# A nanobody against an AsnC family transcriptional regulator

The target, an AsnC family transcriptional regulator from Thermoprotei: MAKSAAIVLIQTEIGAESKVLDELYKIPEVKEAYVVYGTYDVVVKIEAEALEKIREIVTNHVRRLPDIRTTVTMIVVEERMKSSPSH

The starting nanobody, numbered sequentially: QWQLVESGGGLVQAGGSLRLSCTASGFTFDIETMGWYRQTAGNEREWVALIFSDGSTRYADSVKGRFTISRDNAKNTVYLQMNSLKPEDTAVYYCTAFVKIGDSFTTKYWGQGTPVTVSS

Here is the predicted structure of the unmutated complex.
Amino acid sequence: MAKSAAIVLIQTEIGAESKVLDELYKIPEVKEAYVVYGTYDVVVKIEAEALEKIREIVTNHVRRLPDIRTTVTMIVVEERMKSSPSH
Amino acid sequence: QWQLVESGGGLVQAGGSLRLSCTASGFTFDIETMGWYRQTAGNEREWVALIFSDGSTRYADSVKGRFTISRDNAKNTVYLQMNSLKPEDTAVYYCTAFVKIGDSFTTKYWGQGTPVTVSS
Repeated sequence: MAKSAAIVLIQTEIGAESKVLDELYKIPEVKEAYVVYGTYDVVVKIEAEALEKIREIVTNHVRRLPDIRTTVTMIVVEERMKSSPSH
Repeated sequence: QWQLVESGGGLVQAGGSLRLSCTASGFTFDIETMGWYRQTAGNEREWVALIFSDGSTRYADSVKGRFTISRDNAKNTVYLQMNSLKPEDTAVYYCTAFVKIGDSFTTKYWGQGTPVTVSS
């Protein structure tokens, strides 16, 4: 399947990480999200049919959440999955 | 560079009204969202109201029906009409501007704050 994907790095307001995570999971195109320790607070992966749809989701759904301070959007150019070995 | 200049804070009796305003000035990038946070002593800042570039709004539950946010995009100015004020609305109110820099980066800027005191 030829889908577009983006990684969005998010800084939240202090203490808002779990609320932001909960809101992100209401967005159907969000595939995974993490609360992390570091420069950013939340990392989210978005998959959609096209880059234009990803831009719409980031602009109208992610960036409009309360308690978002900073976002960085990175378009996925290549993705590889590591296979688990069989017995 | 960016300035966010708030005005309209002060002392008011419970049940009264105040109108806050905040003007963003500067150049080079688009303001997507403007809004207001507030902070009481010993607590973190909490969001109050947001207004987006298309004119749509969000309100915290504690202020719905009493506060109205509006925006003059030509002046980069946001207003907060605060009606039916209660003592628990006492706080320092901060203007925010959430701006897009280039295609991939957005970040939030803060005003200096304007104090609001609601006496019983």

Structures and outcomes alike come from computation, with nothing measured at the bench.

## CDR2 and the CDR3 loop

What happens when the binder swaps phenylalanine 52 to isoleucine, arginine 58 to methionine and phenylalanine 98 to tyrosine, replacing side chains that rest on target Arg64, Pro66, and Arg63 plus Ile68, respectively?

The candidate is a far poorer predicted binder. It cannot be placed reliably on the target, so contacts cannot explain the loss.

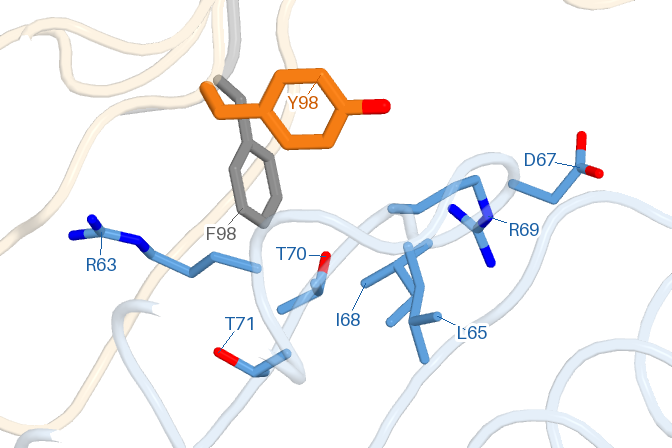
Phenylalanine 98 to tyrosine, with the old side chain gray, the new one orange, and target residues including Arg63 and Ile68 blue. In every panel, a dashed line is a polar contact in that particular model; only those that persist from model to model count as bonds in the text.

What about aspartate 103 to proline, at a CDR3 position with no lasting target contact?

This swap is predicted to be advantageous, and the candidate becomes the incumbent, the design that carries forward. Proline makes no lasting contact either, but binder Thr107 gains a hydrogen bond to the target's Arg69 backbone, while Thr106 loses one to target Thr71. Proline may help by stiffening the loop.

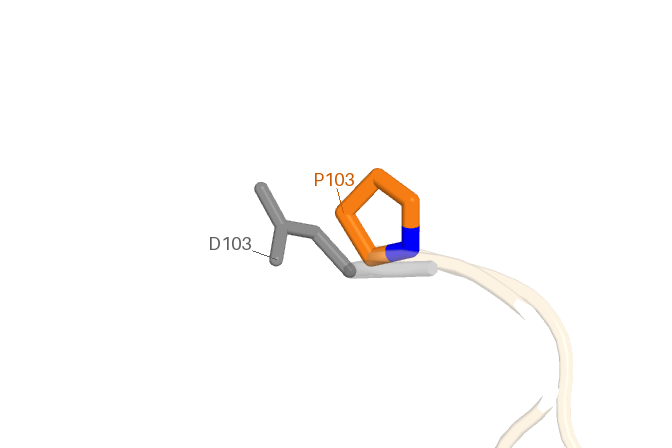
Aspartate 103 to proline, with no target residue near enough to draw.

How does the binder take leucine 50 to tyrosine, against target Pro66, with lysine 108 to arginine, where lysine forms a salt bridge with target Glu13 and hydrogen bonds to Ile68 and Arg69?

It scores far below the incumbent. No dependable binding arrangement emerges, and neither swap can be singled out.

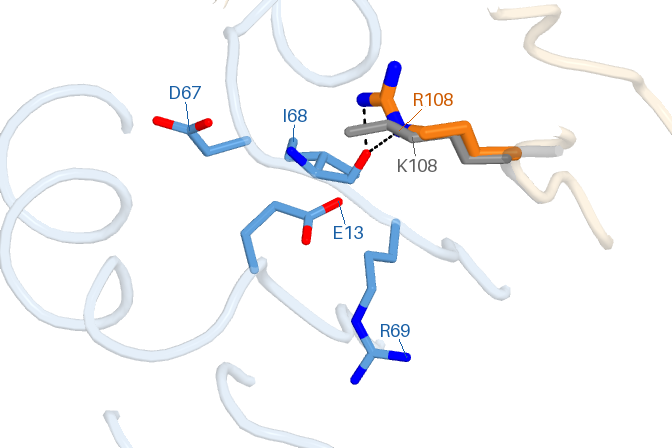
Lysine 108 to arginine near target Glu13, Ile68 and Arg69.

What if leucine 50 to tyrosine comes instead with serine 104 to aspartate, whose backbone pairs with target Thr73?

The pair is predicted to be tolerated, scoring about level, and the incumbent stays. Binder Asp104 keeps the pairing and adds a salt bridge to target Arg55, while Tyr50 only grazes the target's Pro66 loop. A gain and a loss may cancel.

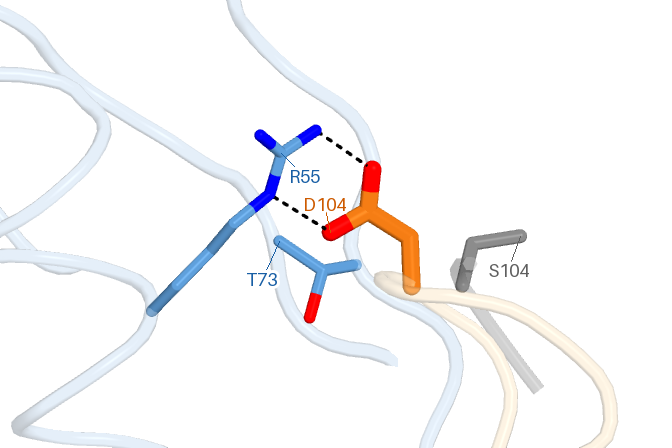
Serine 104 to aspartate beside target Arg55 and Thr73.

## From target Glu13 along the strand

How do serine 104 to asparagine and lysine 108 to histidine fare, at the positions touching target Thr73 and Glu13?

They bring a large predicted loss, with no trustworthy structure to interpret. Histidine, shorter and mostly uncharged, may be a poor substitute for lysine, though its effect is not isolated.

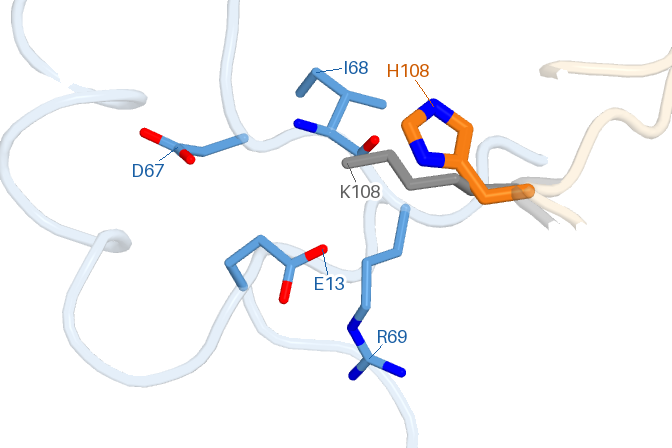
Lysine 108 to histidine near target Glu13, Ile68 and Arg69.

What does lysine 108 to arginine do alone, keeping a positive charge opposite target Glu13?

This candidate is expected to be a much weaker binder. Arginine retains the bonds to target Ile68 and Arg69 but loses the salt bridge. Binder Trp110 also leaves Glu13, and Tyr37 loses a hydrogen bond to target Asp67. The site probably needs lysine's slim shape as well as its charge.

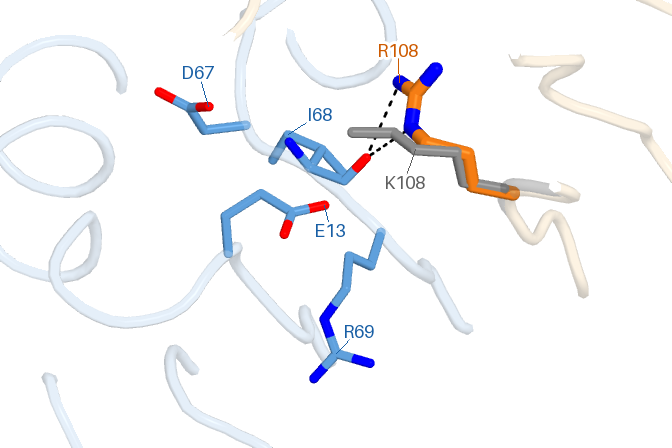
Lysine 108 to arginine with target Glu13, Asp67, Ile68 and Arg69.

What follows from lysine 100 to glutamate, serine 104 to aspartate and phenylalanine 105 to isoleucine? The lysine sits near the like charge of target Arg63, the serine pairs with Thr73, and the ring covers Thr70 and Val72.

The result is a poorer predicted binder. Asp104 reaches target Arg55, but binder Glu100 finds no steady partner and Ile105 keeps only target Val72. Reduced packing may outweigh the new salt bridge.

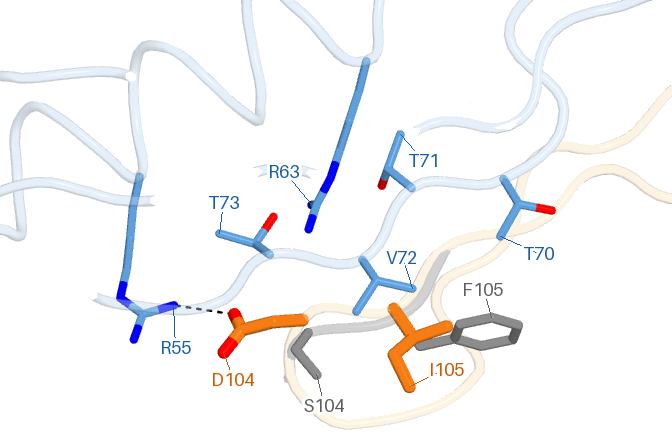
Serine 104 to aspartate and phenylalanine 105 to isoleucine near target Arg55, Thr70, Val72 and Thr73.

And lysine 100 to glutamate, near target Arg63, combined with lysine 108 to arginine, at the Glu13 salt bridge?

The predicted loss is large. Binder Glu100 now pairs with target Arg63, while binder Glu32 switches from Arg63 to Arg64. However, binder Arg108 and Trp110 again miss Glu13, which is the likely cause.

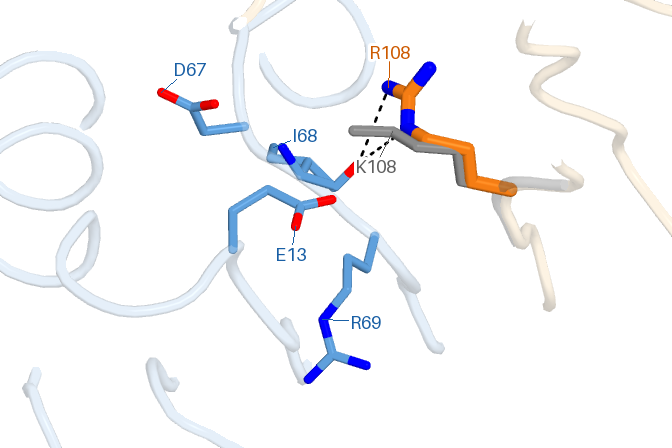
Lysine 108 to arginine beside target Glu13 and Arg69.

## Around target Arg64, Pro66 and Thr70

Where do leucine 50 to tyrosine, phenylalanine 52 to tyrosine and threonine 107 to glutamate lead? The first two residues lie against target Pro66 and Arg64, and the threonine hydrogen bonds to Arg69 and Thr70.

The candidate scores below the incumbent. Tyr52 adds a hydrogen bond to the target's Arg64 backbone, but Tyr50 and Glu107 hardly meet the target. The smaller originals probably fit more closely.

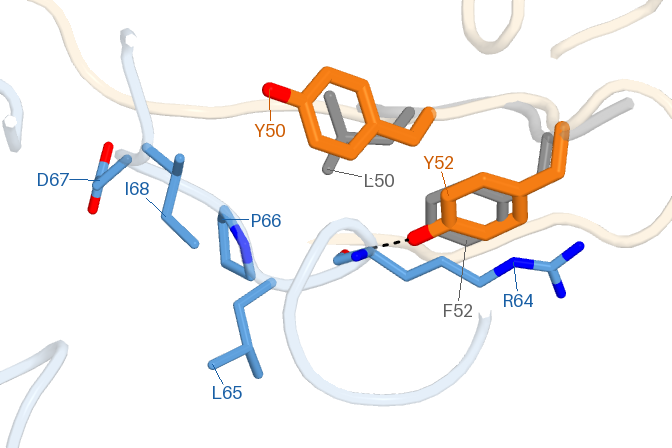
Leucine 50 to tyrosine and phenylalanine 52 to tyrosine beside target Arg64 through Ile68.

What of leucine 50 to phenylalanine, serine 104 to arginine and phenylalanine 105 to arginine, at the contacts with target Pro66, Thr73, and Thr70 plus Val72?

Together they are predicted to be very damaging. The new residues still touch target Pro66, Thr73 and Val72, but position 105 loses Thr70, and binder Glu44 leaves target Ile14. Extra positive charge may suit this arginine-rich surface poorly.

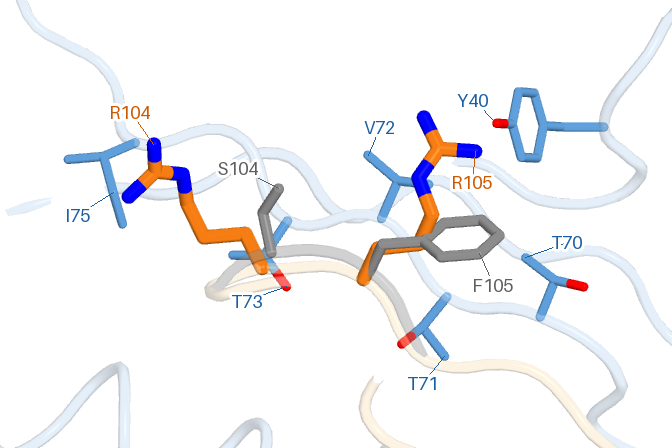
Serine 104 to arginine and phenylalanine 105 to arginine near target Thr70, Val72 and Thr73.

How about aspartate 54 to glutamate, phenylalanine 98 to aspartate and threonine 107 to glutamate? These positions meet target Arg64, Arg63 plus Ile68, and Arg69 plus Thr70, respectively.

A far weaker binder is expected. Glu54 preserves the salt bridge to target Arg64, but binder Asp98 has no steady contact, Glu107 only skims the strand, and Lys108 loses target Glu13. Negative charge apparently cannot replace close packing and hydrogen bonds.

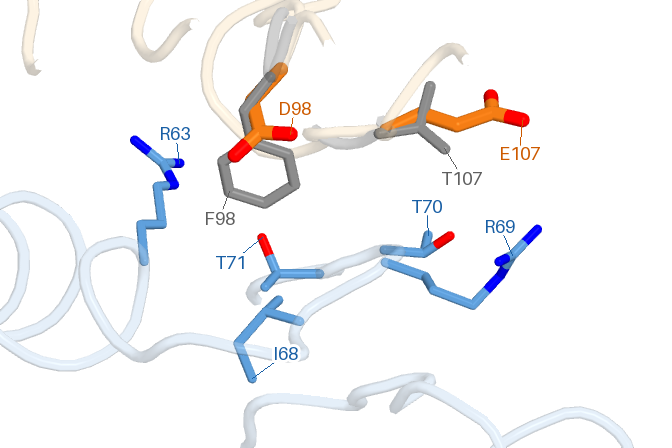
Phenylalanine 98 to aspartate and threonine 107 to glutamate near target Arg63, Ile68, Arg69 and Thr70.

What does phenylalanine 52 to tyrosine do by itself, where the ring leans on target Arg64?

It gives a predicted loss. Tyrosine keeps the packing and adds a hydrogen bond to the Arg64 backbone, so the contacts do not explain the result.

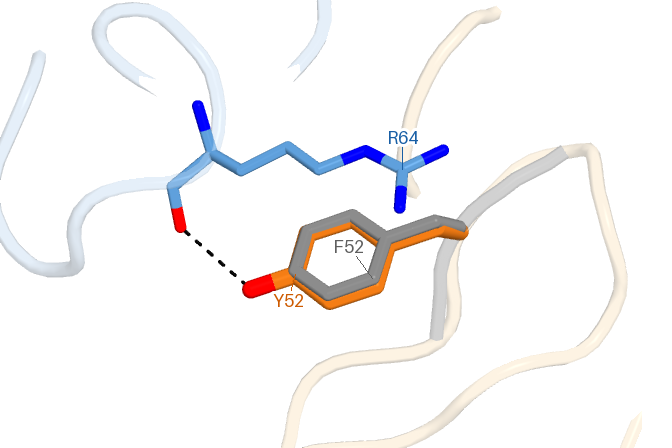
Phenylalanine 52 to tyrosine beside target Arg64.

## The CDR loops and the target's arginines

What if serine 104 to aspartate, opposite target Thr73, joins threonine 106 to glycine, where threonine touches target Arg63 and pairs with the Thr71 backbone?

This is a better predicted binder, and both swaps enter the incumbent. Asp104 forms a salt bridge with target Arg55 and rests against Thr73, while Gly106 keeps the backbone bond to target Thr71. Binder Lys100 no longer crowds target Arg63, though Ser56 loses its bond to target Arg64. Better charge matching may explain the gain, but neither swap is tested alone.

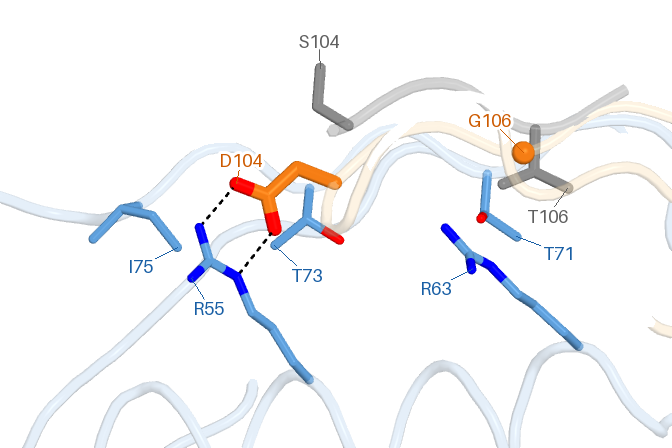
Serine 104 to aspartate and threonine 106 to glycine near target Arg55, Arg63, Thr71 and Thr73.

How does aspartate 54 to serine fare, at the salt bridge with target Arg64?

It scores below the new incumbent. Serine scarcely reaches Arg64, suggesting that the charge pair is useful.

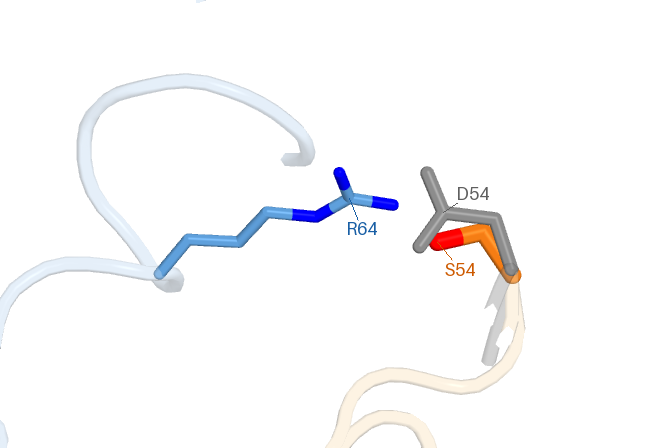
Aspartate 54 to serine beside target Arg64.

What comes of phenylalanine 52 to tyrosine, phenylalanine 105 to isoleucine and lysine 108 to arginine, facing target Arg64, Thr70 plus Val72, and Glu13?

The combination is predicted to be damaging. Binder Tyr52 adds its hydrogen bond, but Ile105 only brushes the strand and Arg108 lacks the salt bridge. Either loss could contribute.

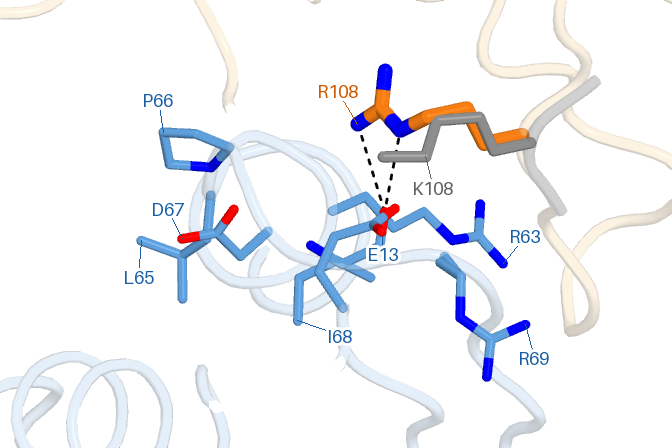
Lysine 108 to arginine near target Glu13, Asp67, Ile68 and Arg69.

And phenylalanine 52 to tyrosine, on target Arg64, with lysine 100 to glutamate and glycine 102 to threonine, both at the fringe of target Arg63?

The candidate scores above the incumbent and replaces it. Binder Glu100 forms a salt bridge with Arg63, the backbone of binder Thr102 hydrogen bonds to that same arginine, and Tyr52 bonds to the target's Arg64 backbone. Since Tyr52 alone is a predicted loss in an earlier design, the Arg63 contacts are the likelier source of the gain.

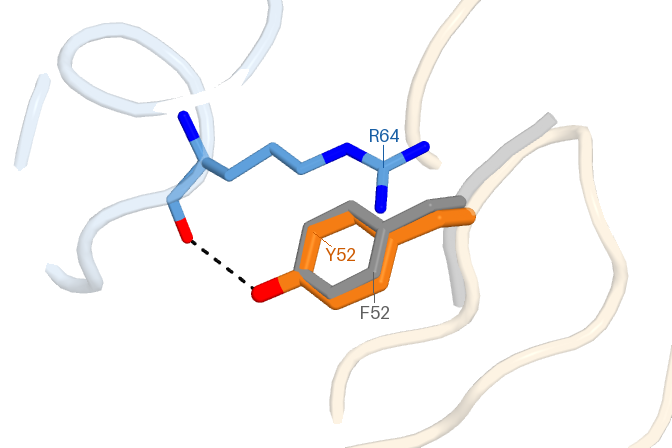
Phenylalanine 52 to tyrosine with target Arg64.

## The whole interface

That candidate is the best overall and a far better predicted binder than the start. It carries Tyr52, Glu100, Thr102, Pro103, Asp104 and Gly106.

Its sequence: QWQLVESGGGLVQAGGSLRLSCTASGFTFDIETMGWYRQTAGNEREWVALIYSDGSTRYADSVKGRFTISRDNAKNTVYLQMNSLKPEDTAVYYCTAFVEITPDFGTKYWGQGTPVTVSS

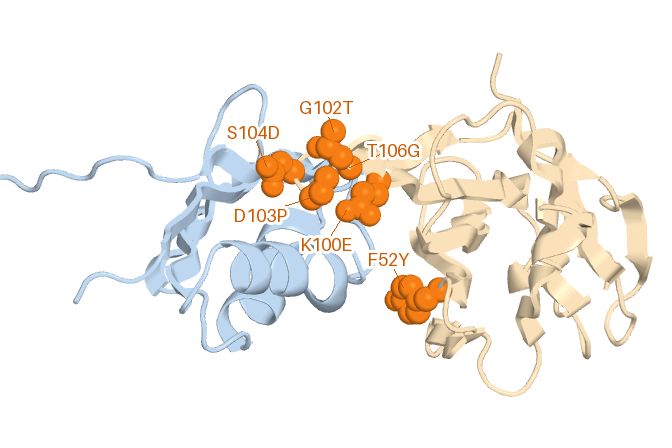
The final complex, with the target pale blue, the binder pale orange and the changed side chains as orange spheres.

The predictions favor a CDR3 whose backbone at positions 104, 106 and 108 pairs with target Thr73, Thr71 and Arg69. Binder position 108 is best kept as lysine, facing target Glu13. Acidic side chains at 54, 100 and 104 suit target Arg64, Arg63 and Arg55, although the last two bring gains only in particular combinations. Proline is favored at 103.

Around these, the best design keeps Phe98 against target Arg63 and Ile68, Phe105 over target Thr70 and Val72, and the small, polar Thr107 bonded to the strand. Binder Trp47, Leu50 and Arg58 surround target Pro66, while binder Tyr37 and Trp110 rest on target Glu13.

The predictions argue against arginine at 108, serine at 54, and tyrosine at 52 on its own. Less directly, since these swaps come in groups, they also disfavor removing the rings at 98 and 105, placing glutamate at 107, and adding arginines at 104 and 105.